# Editing a nanobody against peptide methionine sulfoxide reductase MsrB

The target, MsrB: MSDETASKVQKSDQEWREQLTPEQYQVTRCGGTERAFTGPYWDNKKPGRYYCIGCGKLLFDSETKYDSGSGWPSFWAPVEQDAVSLAEDTSYGMHRIEVRCADCEAHLGHVFNDGPQPTGLRYCMNGTALSFEERDE

The starting nanobody, numbered sequentially along its chain: EVQLVESGGGLVQAGGSLRLSCVASGIISDNMIYAWYRQPPGNERDWVATILSDIKRYADSVKGRFTVSRDNAKNTLYLQMNSLEPEDTATYYCWDVFKHIWGQGTLVTVSS

A model of the two together, with the target as the first chain:
């Protein structure tokens, strides 16, 4: 109970608008989707870690990233079960599972069942919702 | 330490059905990625199905015949196997993706 509120990041819409670029705000707080092949990281092959652009939570590692051909950065799993949360999304007449940052509830993207082994899942993320820290080998 | 225990295997005639269970010693939730794998005699483990929340993915060889599900209240995953064929004979394992933990397996034998 108490740990739940301590681990969540809450800010007003105005606070988010002041922190985020308009594009970042539109994606993470309004549920927007960047156009395929136009955002960051869809073609990033560097080793490293991906963080939530809003709150800085570690979300994905390059070890699970793969080239899906979709034009969005794609991962077959997050770094751990509590990195993200899931919500049903019925927008646009579709039934999809939205993926949100577990700490600040930023919209990140969706997860699909057309990914590669070992999970068969594709976490299809907006690159605009992520920041990347390259790992020196 | 999380443990996974499969059960429900046995001998069944071709065309028959079985339901496998996988009981986790810890709490399971919709955010966890679980998979079923199987190991045919003398072969490597093959992926069968994955479940995350309501999202399910199946290997082509079992699509339409097998259904994966979960009951979070019972900490249990299920694999419903219908229209079984001799090539489905294998030891079936459940796998916790994030913890890299396998169960001990349950043997399914499908006779012709």
């Amino acid at each position: 109970m108490s740990d739940e509120t301590a681990s969540k990041v809450q800010k007003s819409d105005q606070e988010w608008r002041e922190q985020l670029t308009p594009e970042q705000y539109q994606v993470t707080r309004c549920g927007g989707t960047e156009r395929a092949f136009t955002g960051p990281y869809w073609d990033n092959k560097k080793p490293g870690r991906y963080y939530c652009i809003g709150c800085g939570k570690l979300l994905f590692d390059s070890e699970t990233k793969y080239d899906s051909g979709s034009g969005w950065p794609s991962f077959w799993a997050p770094v751990e079960q509590d990195a993200v949360s899931l919500a049903e999304d019925t927008s646009y007449g579709m039934h999809r599972i939205e993926v949100r940052c577990a700490d600040c509830e930023a919209h990140l993207g969706h997860v699909f069942n057309d990914g590669p082994q070992p999970t068969g899942l594709r976490y299809c993320m907006n690159g605009t919702a992520l920041s990347f820290e390259e790992r020196d080998e | 330490e999380v443990q996974l225990v499969e059960s429900g295997g046995g001998l069944v005639q071709a065309g028959g059905s079985l339901r496998l269970s996988c009981v986790a010693s810890g709490i399971i939730s919709d955010n966890m990625i679980y998979a079923w794998y199987r190991q045919p005699p003398g072969n490597e483990r093959d992926w069968v199905a994955t479940i995350l929340s309501d999202i399910k993915r199946y290997a082509d060889s079992v699509k339409g015949r097998f259904t994966v599900s979960r009951d979070n209240a019972k900490n249990t995953l299920y694999l419903q196997m219908n229209s079984l064929e001799p090539e489905d004979t294998a030891t079936y394992y459940c796998w916790d993706v994030f913890k890299h933990i396998w169960g001990q397996g349950t043997l399914v034998t499908v006779s012709s």

All structures and effects on binding below came from computation, not experiment.

## Trial 1: F98→M

With F98→M, the binder was predicted to hold the target about as firmly as the starting design, which remained the baseline. In CDR3, F98 had rested against target loop residues P78, E80 and Q81. Methionine met A77, V79 and E80 instead, while binder Y37 lost its hydrogen bond to the target's P78 backbone. A flexible nonpolar chain could apparently stand in for the ring.

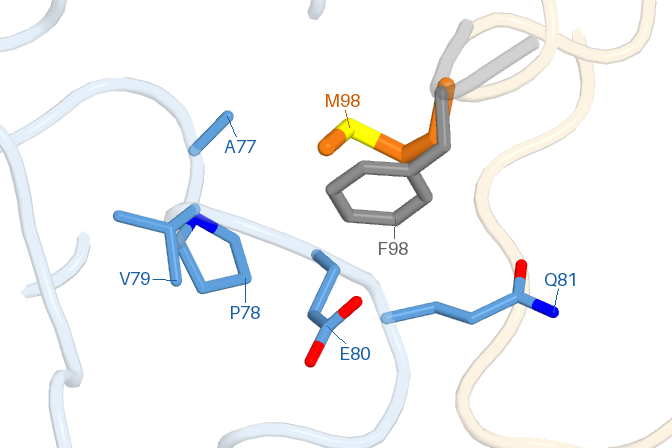
F98→M beside target A77 through Q81, with the old side chain gray, the new one orange and target residues blue. Only one of the repeated predictions is pictured each time, with dashes for its possible hydrogen bonds; the description keeps to bonds found in a majority of the models.

## Trial 2: I55→G

Computationally, the binder carrying I55→G bound far less favorably than the baseline. In CDR2, I55 had leaned on target I97, V111 and N113, but the glycine variant could not be placed reliably. Removing the side chain probably uncovered a hydrophobic patch and may also have loosened the loop.

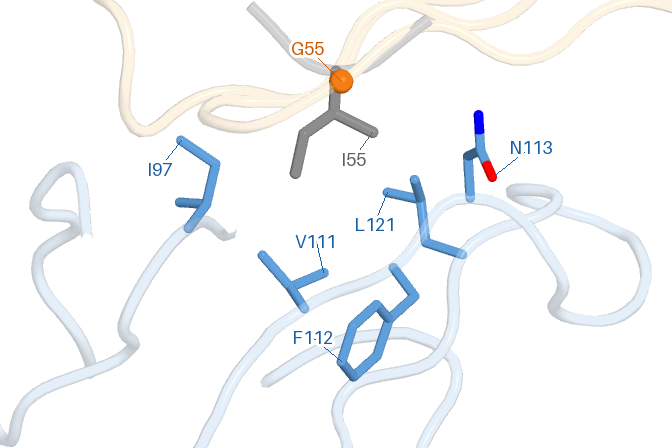
I55→G laid onto the earlier design's pose, near target I97, V111 and N113.

## Trial 3: I33→V

The predicted effect of I33→V was a large reduction in binding. I33, in CDR1, had nestled among target A77, T119, L121 and Y123. Valine gave no dependable binding arrangement. It keeps isoleucine's branching but is one carbon smaller, which suggested that this site needed the full side chain.

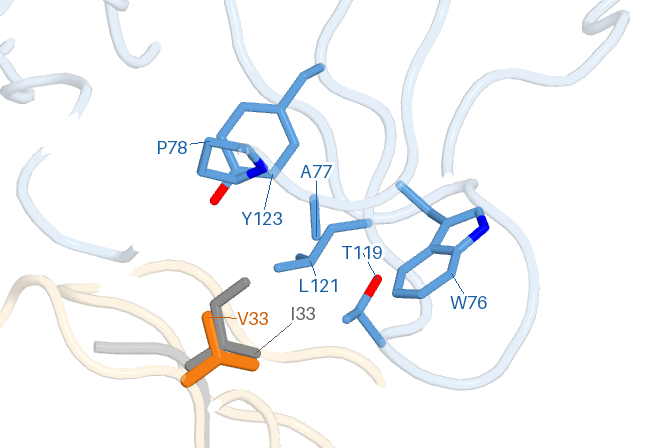
I33→V among target A77, T119, L121 and Y123.

## Trial 4: R57→N

With R57→N, the modelled binder held the target more firmly, and this became the baseline. In CDR2, arginine had hydrogen-bonded to the backbone of target N113, G115 and G120. Asparagine gave up the G115 bond but kept the others and still lay against N113. The contacts alone did not explain the gain, though a shorter, neutral side chain may be cheaper to immobilize and strip of water.

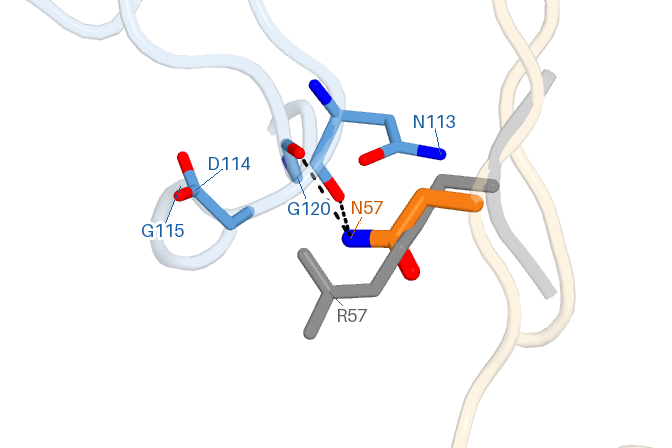
R57→N beside target N113, G115 and G120.

## Trial 5: M32→A

In the computation, the binder carrying M32→A bound more favorably than the baseline, so the edit was kept. Both residues at this CDR1 position touched target Q81, but with alanine, binder S29 also hydrogen-bonded to Q81. Trimming the methionine may have let the loop settle better against the target.

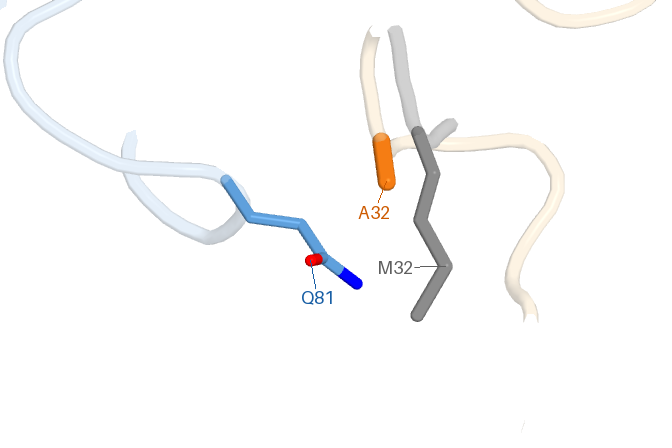
M32→A next to target Q81.

## Trial 6: L52→K

L52→K sharply reduced predicted binding relative to the baseline. This CDR2 leucine had covered target L86, V111 and L121, and the lysine variant yielded no trustworthy complex. A likely cause was the cost of burying a charge among nonpolar side chains.

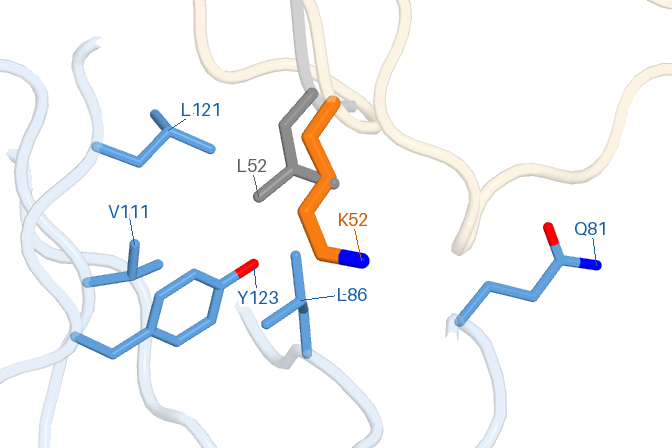
L52→K near target L86, V111 and L121.

## Trial 7: L52→F

With L52→F, the binder was expected to hold the target far less firmly. Phenylalanine kept target L86 and L121 but traded V111 for Y123, and binder A32 parted from target Q81. Hydrophobicity alone was apparently insufficient: a flat ring seemed to fit this patch less well than branched leucine.

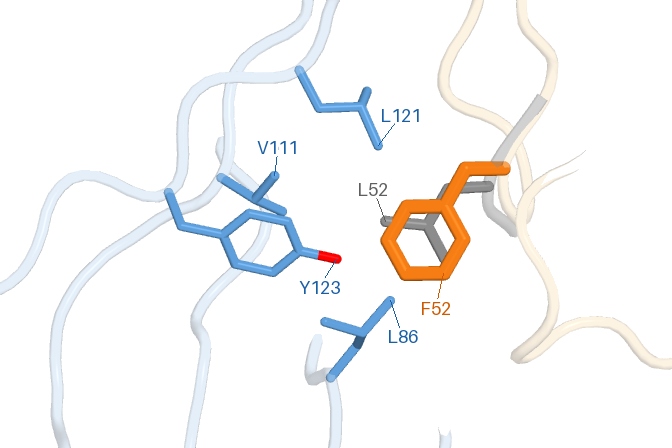
L52→F with target L86, V111, L121 and Y123.

## Trial 8: L52→E

Computationally, the L52→E binder compared very unfavorably with the baseline. Glutamate still touched target L86 and L121 and added a hydrogen bond to Y123, but it lost V111, and binder A32 again left target Q81. The new bond probably could not repay the cost of putting a carboxylate in greasy surroundings.

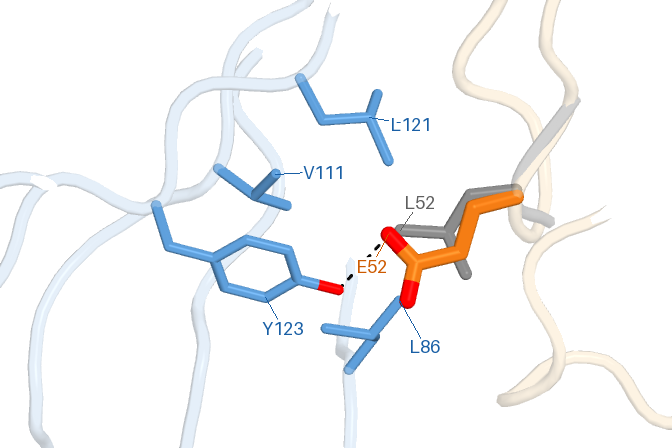
L52→E with target L86, V111, L121 and Y123.

## Trial 9: I33→L

What I33→L did to predicted binding was reduce it greatly. Leucine retained target T119 and L121 but lost A77, which binder F98 picked up. Binder S29 and A32 also lost their contacts with target Q81, and binder Y37 its bond to the target's P78 backbone. Since leucine matches isoleucine in size and valine matches it in branching, the site seemed to require both features.

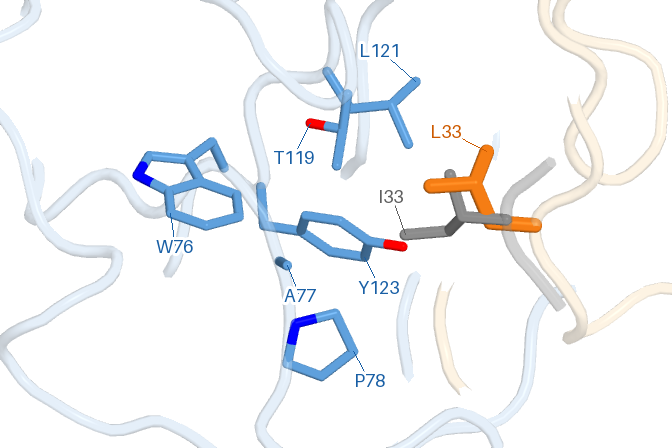
I33→L among target A77, T119 and L121.

## Trial 10: T50→S + I55→F + V97→T

With T50→S + I55→F + V97→T, the modelled binder held the target far less firmly. In CDR2, S50 kept threonine's bond to the target's T119 backbone but lost L121. F55 stayed on target I97 and V111, exchanging N113 for F112 and L121. In CDR3, T97 only grazed target T119, where valine had sat snugly.

Binder K56 and N57 lost hydrogen bonds to target N113, as did binder S29 to target Q81. New contacts from binder W47, N57 and K99 to target P118, G120 and Q81, respectively, evidently did not compensate. The bulky ring may have displaced CDR2, but no edit was isolated as the cause.

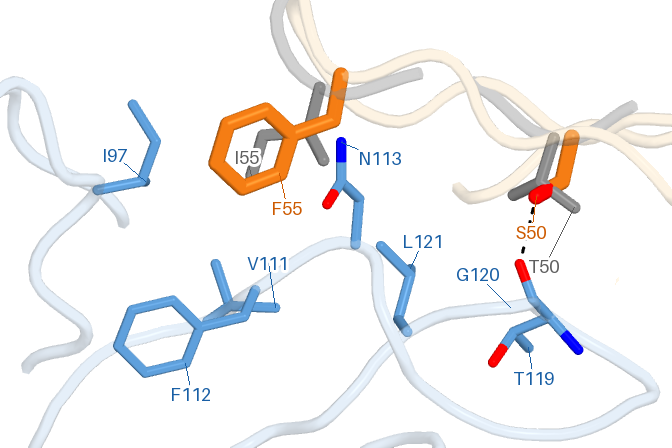
I55→F and T50→S near target I97, V111, N113 and T119.

## Trial 11: F98→E

The binder carrying F98→E was computed to bind far less favorably than the baseline. The ring had spanned target P78 through Q81. Glutamate touched only E80 and Q81, hydrogen-bonding to the latter's backbone, while binder S29 lost its bond to Q81. As methionine had been tolerated, lost nonpolar contact and repulsion from target E80 were plausible causes.

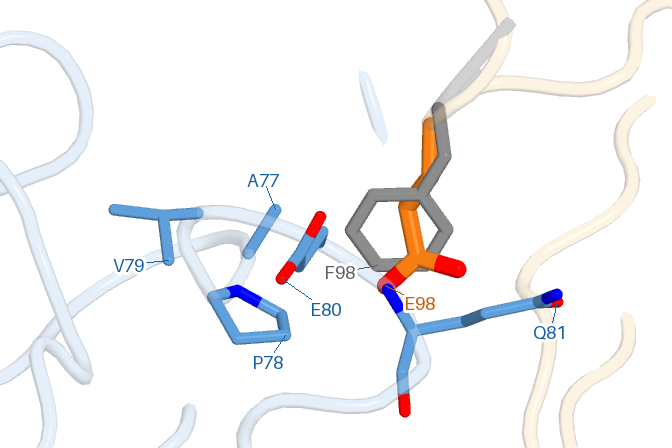
F98→E beside target A77 through Q81.

## Trial 12: S29→T

S29→T did essentially nothing to predicted binding and was not kept. Threonine preserved the hydroxyl at this CDR1 position and the hydrogen bond to target Q81. Binder N31 gained a bond to target D82 without evident benefit, perhaps because water competes well for such polar groups.

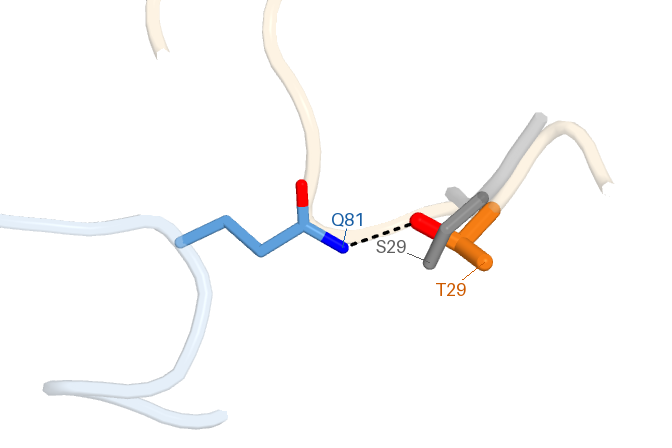
S29→T next to target Q81.

## Trial 13: I55→S

With I55→S, the binder was predicted to hold the target much less firmly. Serine hydrogen-bonded to target N113 but gave up isoleucine's contact with I97 and V111. Together with the glycine result, this suggested that covering those nonpolar strand residues mattered more than an added polar bond.

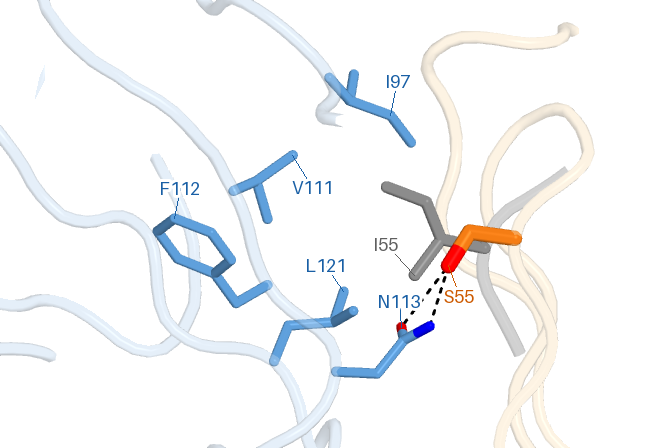
I55→S near target I97, V111 and N113.

## Trial 14: V97→A

Computationally, the binder carrying V97→A bound comparably to the baseline, which stayed in place. Alanine only brushed target T119, and binder S29 lost its bond to target Q81. Neither that bond nor valine's closer contact with T119 appeared essential.

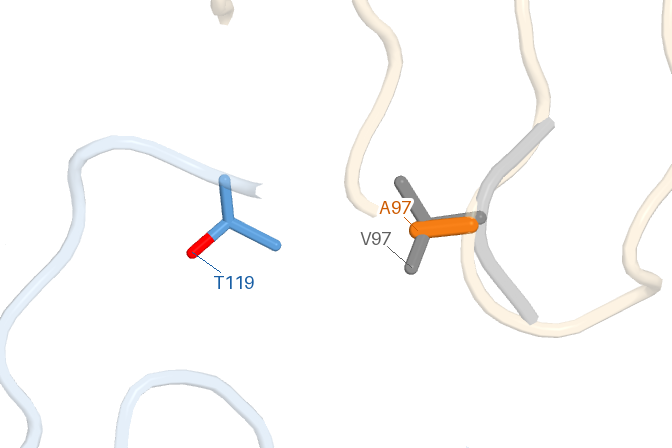
V97→A next to target T119.

## Trial 15: N31→T

N31→T left predicted binding essentially unchanged and was not carried forward. In CDR1, asparagine had lain against target Q81, whereas threonine met L86. One modest contact seemed to have replaced another.

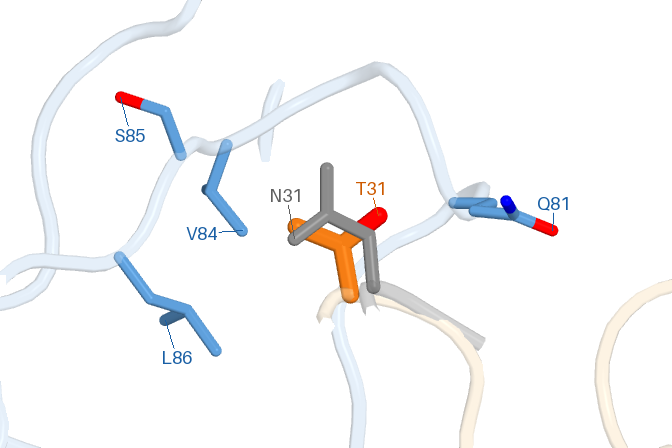
N31→T near target Q81, V84 and L86.

## Trial 16: T50→S + I55→L + K99→R

With T50→S + I55→L + K99→R, the modelled binder held the target more firmly, and all three edits were kept. S50 preserved the bond to the target's T119 backbone while shedding threonine's packing against T119 and L121. L55 still covered target I97 and V111 and reached F112 in place of N113. In CDR3, K99 had skimmed target Q81, whereas R99 made no lasting contact.

Unlike in trial 10, which also included T50→S, binder K56 and N57 kept their bonds to target N113. Leucine may have extended the hydrophobic contact without disturbing them, but the gain could be credited only to the combination.

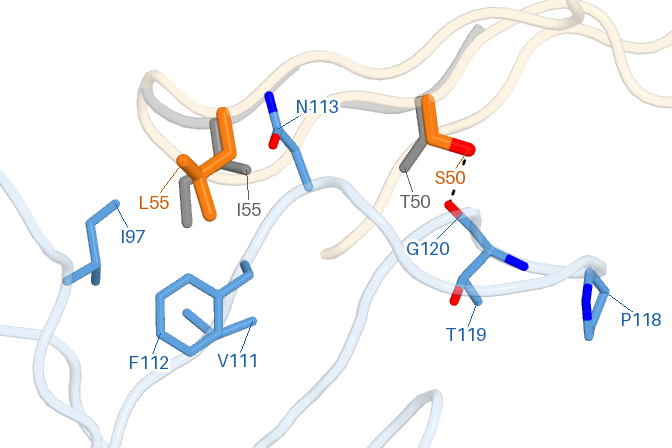
I55→L and T50→S near target I97, V111, F112 and T119.

## The resulting design

The best design carried M32→A + T50→S + I55→L + R57→N + K99→R. It was predicted to bind far better than the start, with a confidently modelled interface.

Its sequence: EVQLVESGGGLVQAGGSLRLSCVASGIISDNAIYAWYRQPPGNERDWVASILSDLKNYADSVKGRFTVSRDNAKNTLYLQMNSLEPEDTATYYCWDVFRHIWGQGTLVTVSS

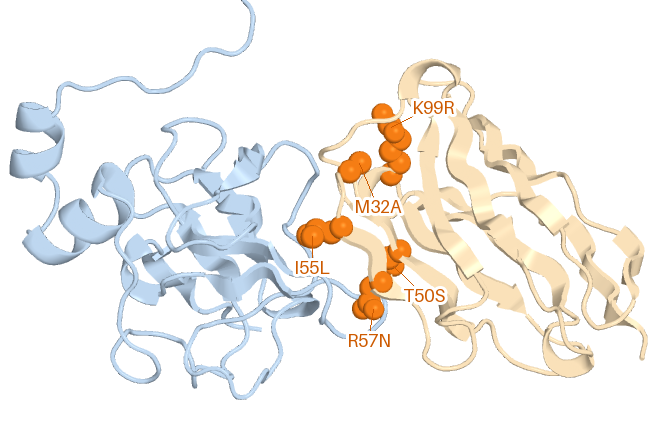
The final complex, with the target pale blue, the binder pale orange and side chains that differ from the start as orange spheres.

## What MsrB wants from a binder

The predictions favored closely fitting aliphatic side chains: binder I33 against target A77, T119, L121 and Y123, binder L52 against target L86, V111 and L121, and isoleucine or leucine at binder position 55 over target I97 and V111.

Around that core, they favored hydrogen bonds to the target's loop backbone, from a hydroxyl side chain at binder position 50 and asparagine at 57. Small alanine suited binder position 32, and phenylalanine or methionine suited 98. Binder Y37, W47 and W95, never edited, lined the target loop around P118, while binder positions 29, 31 and 97 tolerated the modest single edits tried.

The predictions argued against reshaping binder I33, placing a charge or an aromatic ring at 52, making 55 small or polar, and putting an acid at 98. At 52, 55 and 98, a new hydrogen bond did not make up for lost nonpolar contact.